# Mutating a helical minibinder against a bacterial adhesin

The target is a bacterial adhesin, possibly a single domain of the full protein.

Target sequence: MTEGWEHVLSRHFNPEVNASQFTIGQAELRTLPQSAEVVSTPVTRTLESAQGIRYVREVDIGHPIGIDKFSGQPTSIMTVLTDKFGNLITTTPGFIK

Starting binder, 90 residues: SRKEYERERKSILSKLNGISKLTRMIIRKFESGKLSKSDRNRILSAFEDALDSILIQIIIDSPDAEELLRAYSRALRLIRKFKRLIKANQ

Predicted complex (target, then binder):
């Protein structure tokens, strides 16, 4: 399990944390960020991190995958951040701000 | 809740302003010859890691992130300056 997955699990599978929460299981979630569906989605924007450029994809998975903390509603949108090699940095339900 | 978001915003902003202040201080120590080679690399790595984590927190957890992103950009610019100074003195 990479550091990105530790961040995802500690924040987005933890209802005591004020963050959007995934409603699909960890096994299903692990198949998504580097799936063809996600990888083929065009990069929405880039972010300049001190560790390098982060590539943002906002993907409609086609079914509810979590609760967006800002709306309180189910969402089918999954945001995925990767580095230039496609390694997962983090993922969260919903669009980012 | 709104109170929770405001506390998080204030905390993030404080961390970013703190990093900027510490980076300016570390640059002064470097320029005066008072910063060891091991300390310069260790401090740079720690600040880069902290900024990356803070950026992610701003982007995924913060409503209305514009002020926070401006503070982040200021800190990042100082870190990049420090990296350039280290590289110039290799």
């Amino acid at each position: 399990m990479t550091e990105g997955w530790e961040h995802v699990l500690s924040r987005h599978f933890n209802p005591e944390v004020n963050a959007s929460q995934f409603t699909i299981g960890q096994a299903e979630l692990r198949t998504l960020p580097q799936s063809a569906e996600v990888v083929s989605t065009p990069v929405t924007r880039t972010l300049e991190s001190a560790q390098g450029i982060r590539y943002v994809r906002e993907v409609d998975i086609g079914h509810p995958i979590g609760i967006d903390k800002f709306s309180g509603q189910p969402t089918s949108i999954m945001t995925v951040l990767t580095d230039k090699f496609g390694n997962l940095i983090t993922t969260t339900p919903g669009f980012i701000k | 809740s709104r109170k929770e978001y405001e506390r998080e915003r204030k905390s993030i902003l404080s961390k970013l302003n703190g990093i900027s202040k510490l980076t300016r201080m570390i640059i002064r120590k470097f320029e005066s010859g008072k910063l060891s080679k091991s300390d310069r690399n260790r401090i740079l790595s720690a600040f880069e890691d902290a900024l990356d984590s803070i950026l992610i927190q701003i982007i995924i957890d913060s409503p209305d992130a514009e002020e926070l992103l401006r503070a982040y950009s200021r800190a990042l610019r100082l870190i990049r300056k420090f990296k350039r100074l280290i590289k110039a003195n290799q």

All structures and binding effects here come from prediction, and none from laboratory measurement.

The binder sits on the target mainly through helix 2. Binder L55, I56, I59 and I60 rest against target S49, I89, T90, L47, I96 and T92. Binder D52 forms a salt bridge with target R54, and binder D61 forms one with target R11. Helix 3 meets target E48 and A50, while Y5 of helix 1 lies against target K69.

Each mutant is compared with the parent sequence, the best design up to that point. Mutations always refer to the binder.

## E4→D and L76→N

This mutant is predicted to bind just as the parent sequence does. In helix 1, both E4 and D4 only graze target N18. In helix 3, L76 rests against target A50, which the polar N76 hardly reaches. That looser fit has no evident cost in this pair, and neither mutation is kept.

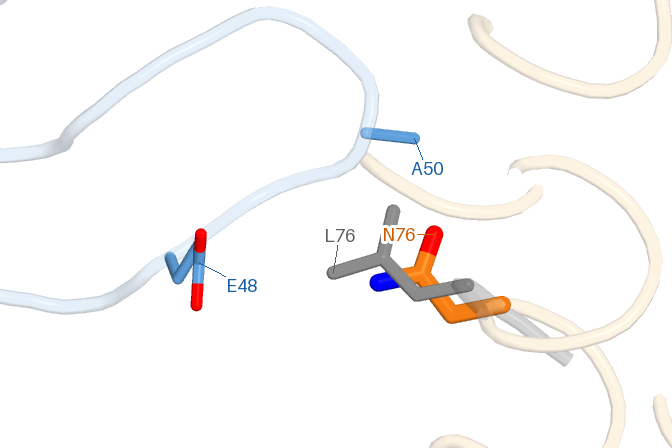
L76→N near target E48 and A50, with the old side chain gray, the new one orange and target residues blue. In every panel, a dashed line is a polar contact in that particular model; the text follows the consensus of the predictions, so the two can differ.

## S53→D

If S53→D is introduced, predicted binding stays about the same. Neither side chain holds a contact with the target from this helix 2 position, so the added charge has no apparent partner. S53 stays.

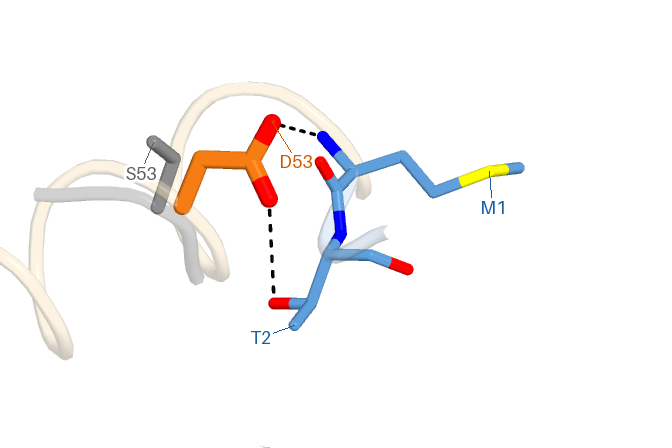
S53→D with target M1 and T2.

## I56→Y

I56→Y improves predicted binding. In helix 2, I56 lies against target I89 and T90. Y56 keeps I89, reaches target L81 and R54, and hydrogen-bonds to R54. Tyrosine plausibly suits this patch because its ring covers nonpolar surface while its hydroxyl offers a polar partner.

Binder D52 also gains a backbone hydrogen bond from target A50, although binder I59 leaves target L47 and binder Y72 loses its bonds to the target backbone. Y56 enters the parent sequence.

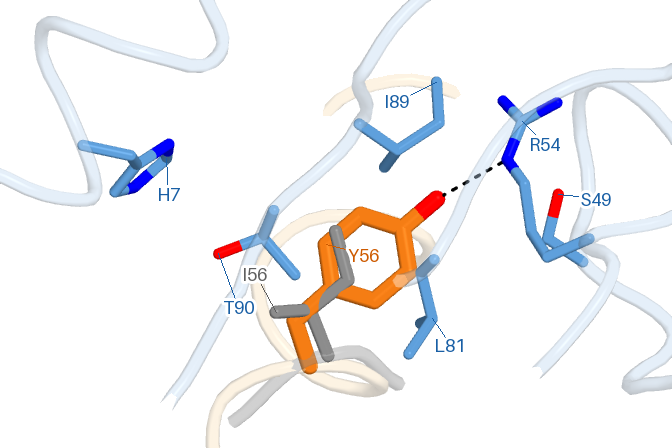
I56→Y among target H7, S49, R54, L81, I89 and T90.

## D49→Q and D61→I

Predicted affinity for this variant drops sharply, and no reliable bound arrangement emerges. In the parent's helix 2, D49 hydrogen-bonds to target Q51. D61 pairs with target R11, touches A19 and makes a backbone hydrogen bond with K69. Isoleucine cannot form the salt bridge, a plausible cause, but the two mutations are not separated here. Both are discarded.

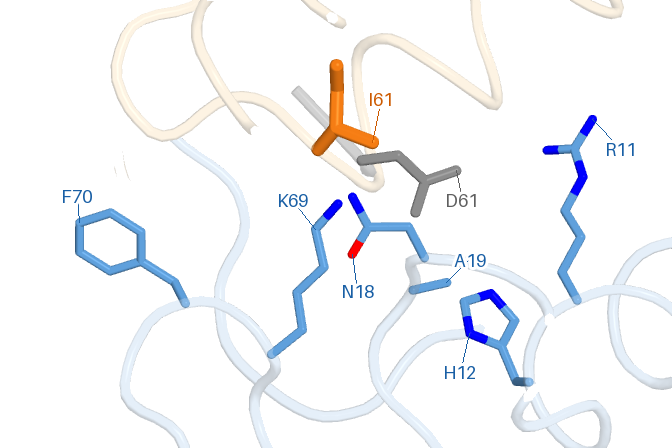
D61→I with target R11, H12, N18, A19, K69 and F70.

## D61→Y

The D61→Y mutant is expected to bind far less avidly than the parent sequence, again without a dependable placement on the target. Changing this position alone is therefore enough to disrupt the modelled complex. Both isoleucine and tyrosine are bulkier than aspartate and uncharged, which suggests that the site beside target R11 favors a compact acid. D61 stays.

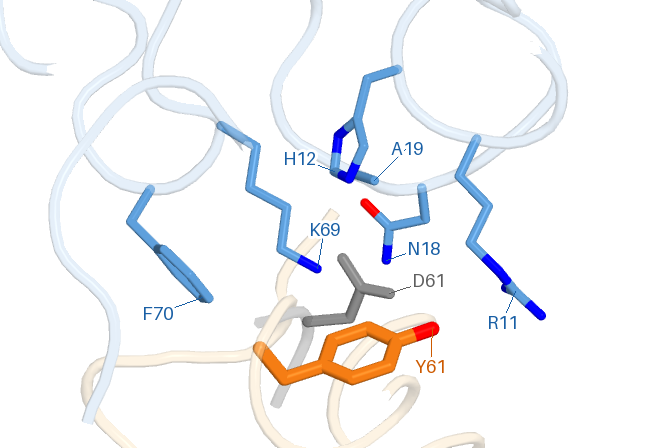
D61→Y with target R11, H12, N18, A19, K69 and F70.

## D49→K and Q57→E

With these helix 2 mutations, binding is predicted to improve. K49 trades the aspartate's hydrogen bond to target Q51 for faint contact with target E3 and Q51. Q57 has no persistent partner, whereas E57 forms a salt bridge with target R11. Binder D52 also settles against target S49 and hydrogen-bonds to Q51.

The new charge pair is an attractive explanation, but neither mutation is tested alone. Both are carried forward.

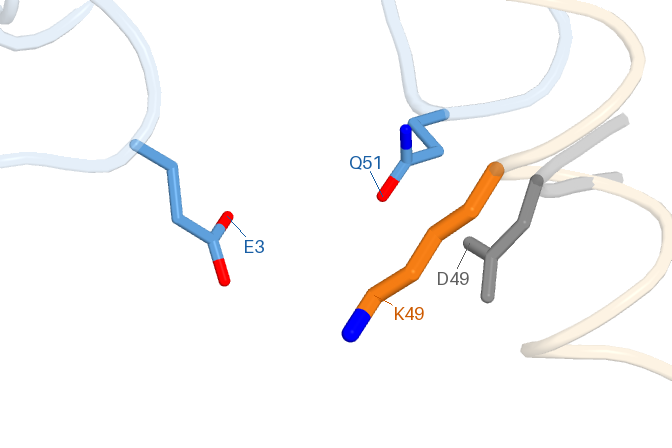
D49→K beside target E3 and Q51.

## K49→R and L76→V

This pair weakens predicted binding. R49 brushes target E3 and Q51 as lysine does, and V76 still touches target A50. The differences lie elsewhere: binder D52 loses its close fit against target S49 and A50 and a hydrogen bond to Q51. Gains at binder E48, Y56 and Y72 apparently do not compensate. The parent sequence is unchanged.

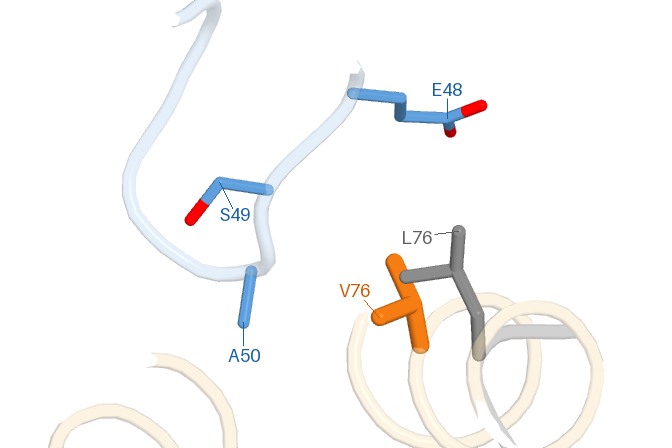
L76→V near target E48, S49 and A50.

## K49→L and I60→L

Predicted affinity for this variant goes down. L49 lies more fully against target Q51, and L60 adds target I96 to the existing T92 contact. Meanwhile, binder D52 loses contacts with target S49, A50 and the Q51 backbone. The extra nonpolar contact may come at the expense of the fit around D52, though either mutation could be responsible. Neither is kept.

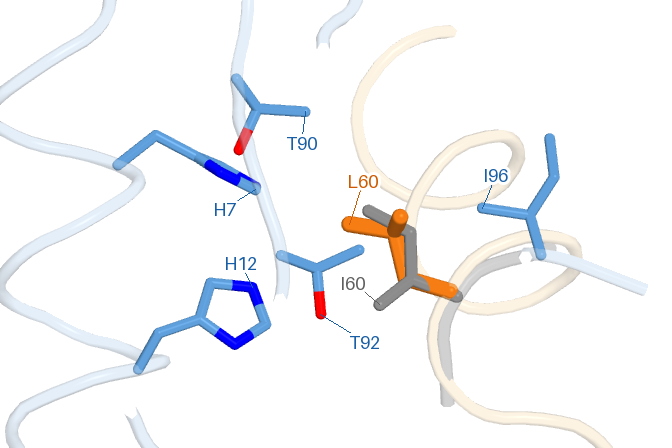
I60→L among target H7, H12, T90, T92 and I96.

## L55→I and I60→V

This mutant is predicted to bind much less avidly than the parent sequence. V60 still meets target T92, but I55 loses the leucine's contact with target S49. Binder D52 loosens from S49 and the A50 backbone, and binder E4 leaves target N18, while binder Y72 gains a bond to A50.

Isoleucine branches close to the backbone and may fit poorly here, although its effect cannot be separated from that of V60. Both are dropped.

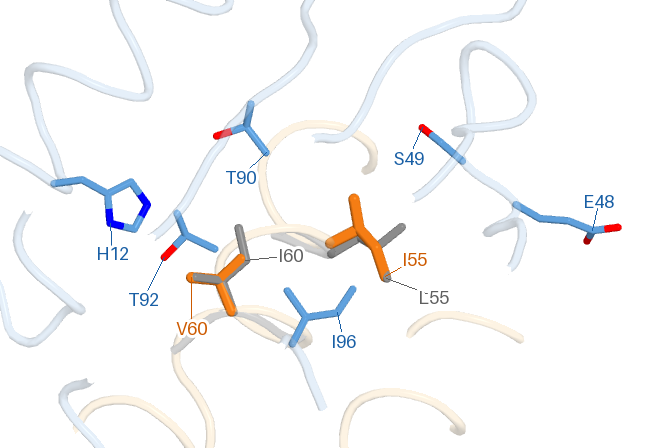
I60→V and L55→I with target H12, E48, S49, T90, T92 and I96.

## L76→V

If L76→V is introduced alone, modelled binding weakens. V76 only skims target A50, and binder D52 loses the same contacts as in the mutant that also carries R49. Valine is thus sufficient for that loss.

Since the shorter, polar N76 is tolerated alongside D4 in the starting design, lost nonpolar contact seems an incomplete explanation. Valine's branching may instead alter how the helices sit. L76 stays.

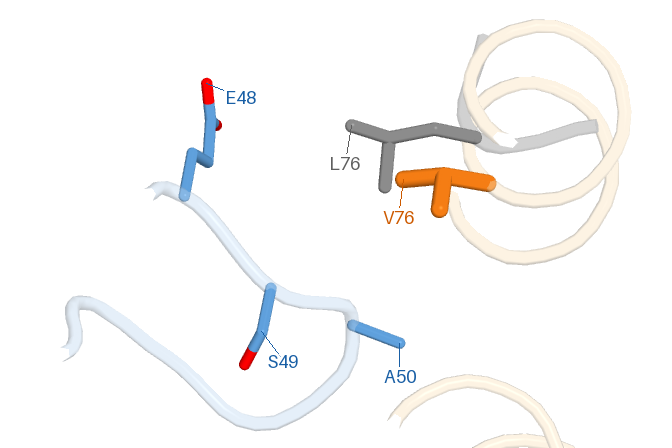
L76→V on its own, near target E48, S49 and A50.

## I54→V

I54→V improves predicted binding. Neither residue maintains contact with the target from this helix 2 position, so the contacts do not explain the gain. A subtle change within the binder is possible. V54 joins the parent sequence.

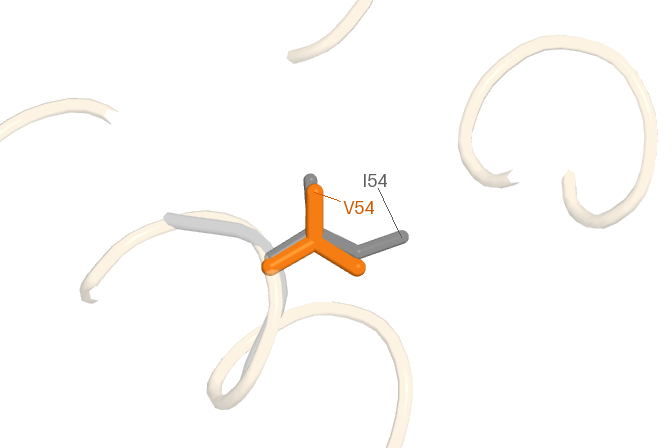
I54→V, with no target residue close enough to be drawn.

## Y5→E and E48→K

Predicted affinity for this variant goes up. In helix 1, Y5 leans on target N18 and K69. E5 instead hydrogen-bonds to N18 and forms a salt bridge with K69, replacing the one made by binder E8. In helix 2, K48 touches target A50 as the glutamate does.

An acid suits the polar, positively charged patch, and K48 might also complement the target's own E48. The credit cannot be divided, and both mutations are kept.

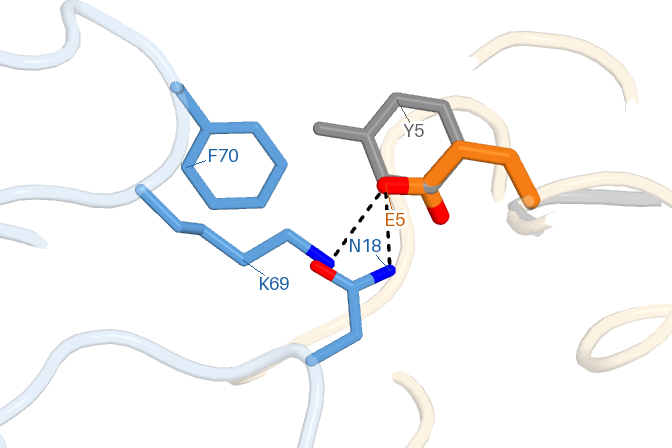
Y5→E with target N18, K69 and F70.

## E8→L

The E8→L mutant is expected to bind about as well as the parent sequence. In helix 1, E8 hydrogen-bonds to target N18, whereas L8 only grazes N18 and K69. Binder E4 also slips away from N18. These contacts appear dispensable, perhaps because binder E5 already serves this patch. E8 stays.

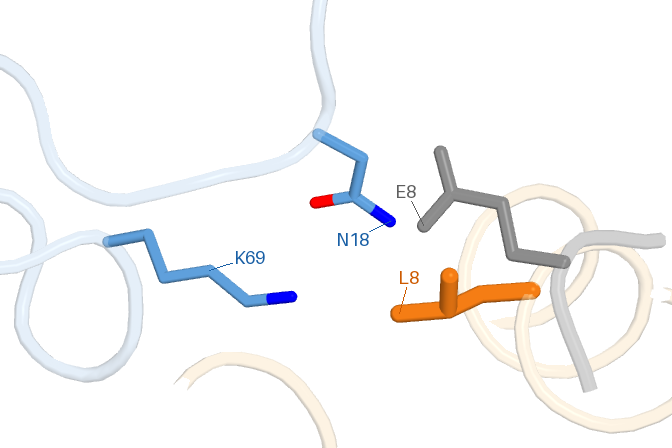
E8→L beside target N18 and K69.

## E31→K

If E31→K is introduced, computed binding hardly changes. This helix 1 position lies away from the target, and neither charge finds a partner there. The mutation is not kept.

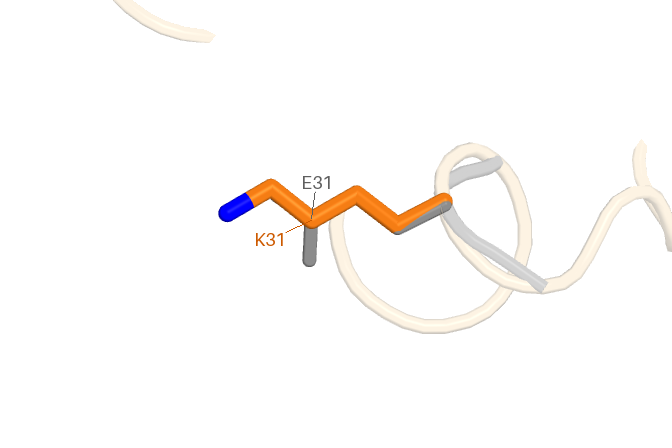
E31→K, with no target residue near enough to show.

## I60→V and L76→Q

This pair weakens predicted binding. V60 retains target T92. Q76 exchanges the A50 contact for a hydrogen bond to the backbone of target E48, while binder Y72 loses its own bond to that backbone and binder L51 meets A50. The new bond thus looks like a swap with little to gain. The smaller V60 may also fill its site less well, but neither effect is isolated, and both mutations are dropped.

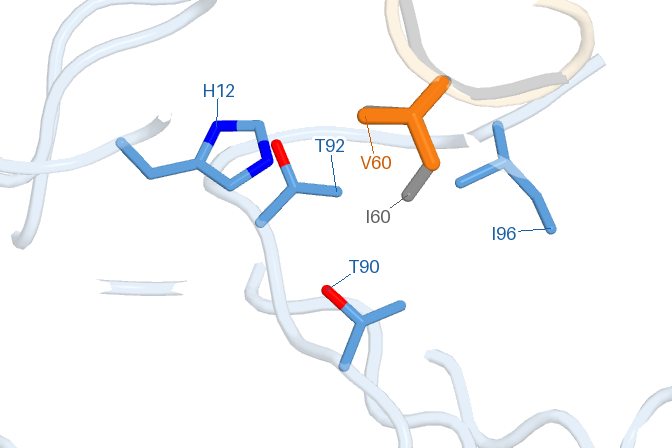
I60→V among target H12, T90, T92 and I96.

## L55→I and I59→E

Predicted affinity for this variant falls steeply, and the binder finds no trustworthy position. In the parent, L55 meets target S49, while I59 lies against target I96 and shares a backbone-to-backbone hydrogen bond with K97. Glutamate would put a charge against nonpolar surface. However, both mutants containing I55 fare very badly, so E59 cannot take sole blame. Neither is kept.

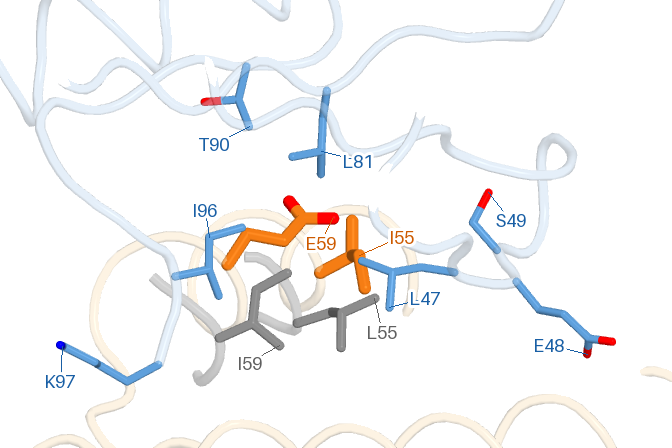
I59→E and L55→I with target L47, E48, S49, L81, T90, I96 and K97.

## The final design

The best design carries Y5→E, E48→K, D49→K, I54→V, I56→Y and Q57→E. It is predicted to bind far better than the start, with a confidently modelled interface.

Final sequence: SRKEEERERKSILSKLNGISKLTRMIIRKFESGKLSKSDRNRILSAFKKALDSVLYEIIIDSPDAEELLRAYSRALRLIRKFKRLIKANQ

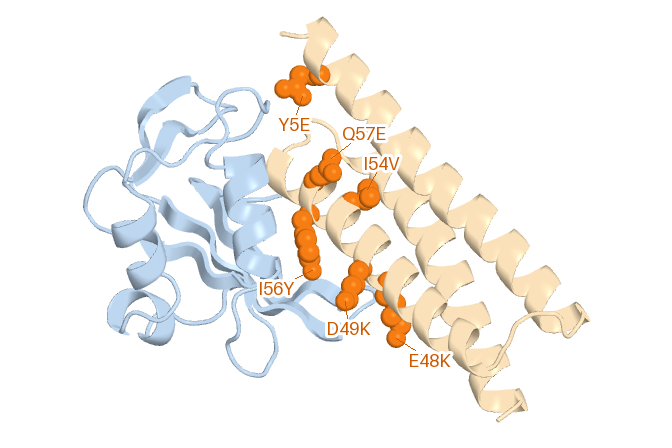
The whole final complex, with the target pale blue, the binder pale orange and side chains that differ from the start as orange spheres.

## What this target wants from a binder

The predictions favor an interface carried by helix 2. Binder D61 supplies a compact acid for target R11, and Y56 offers a ring and hydroxyl to target L81, I89 and R54. Binder D52 is never mutated, but it links target S49, A50, Q51 and R54, and several weaker mutants loosen its hold.

Between these polar contacts, the models favor keeping binder L55, I59 and I60 against target S49, I96 and T92, although the evidence comes from paired mutations. Leucine remains the preferred choice at binder position 76, beside target A50.

Around the edges, acids facing the target's basic residues are favored: binder E5 at K69 and E57 at R11, each introduced together with a lysine, K48 and K49 respectively. E57 still touches R11 in the final model, though without a salt bridge. Binder V54 helps for unclear reasons, while positions 8, 31 and 53 tolerate the changes tried.

The predictions argue against bulky, uncharged residues at binder position 61 and valine at 76. More tentatively, they disfavor isoleucine at 55, a charge at 59, and leucine or valine at 60.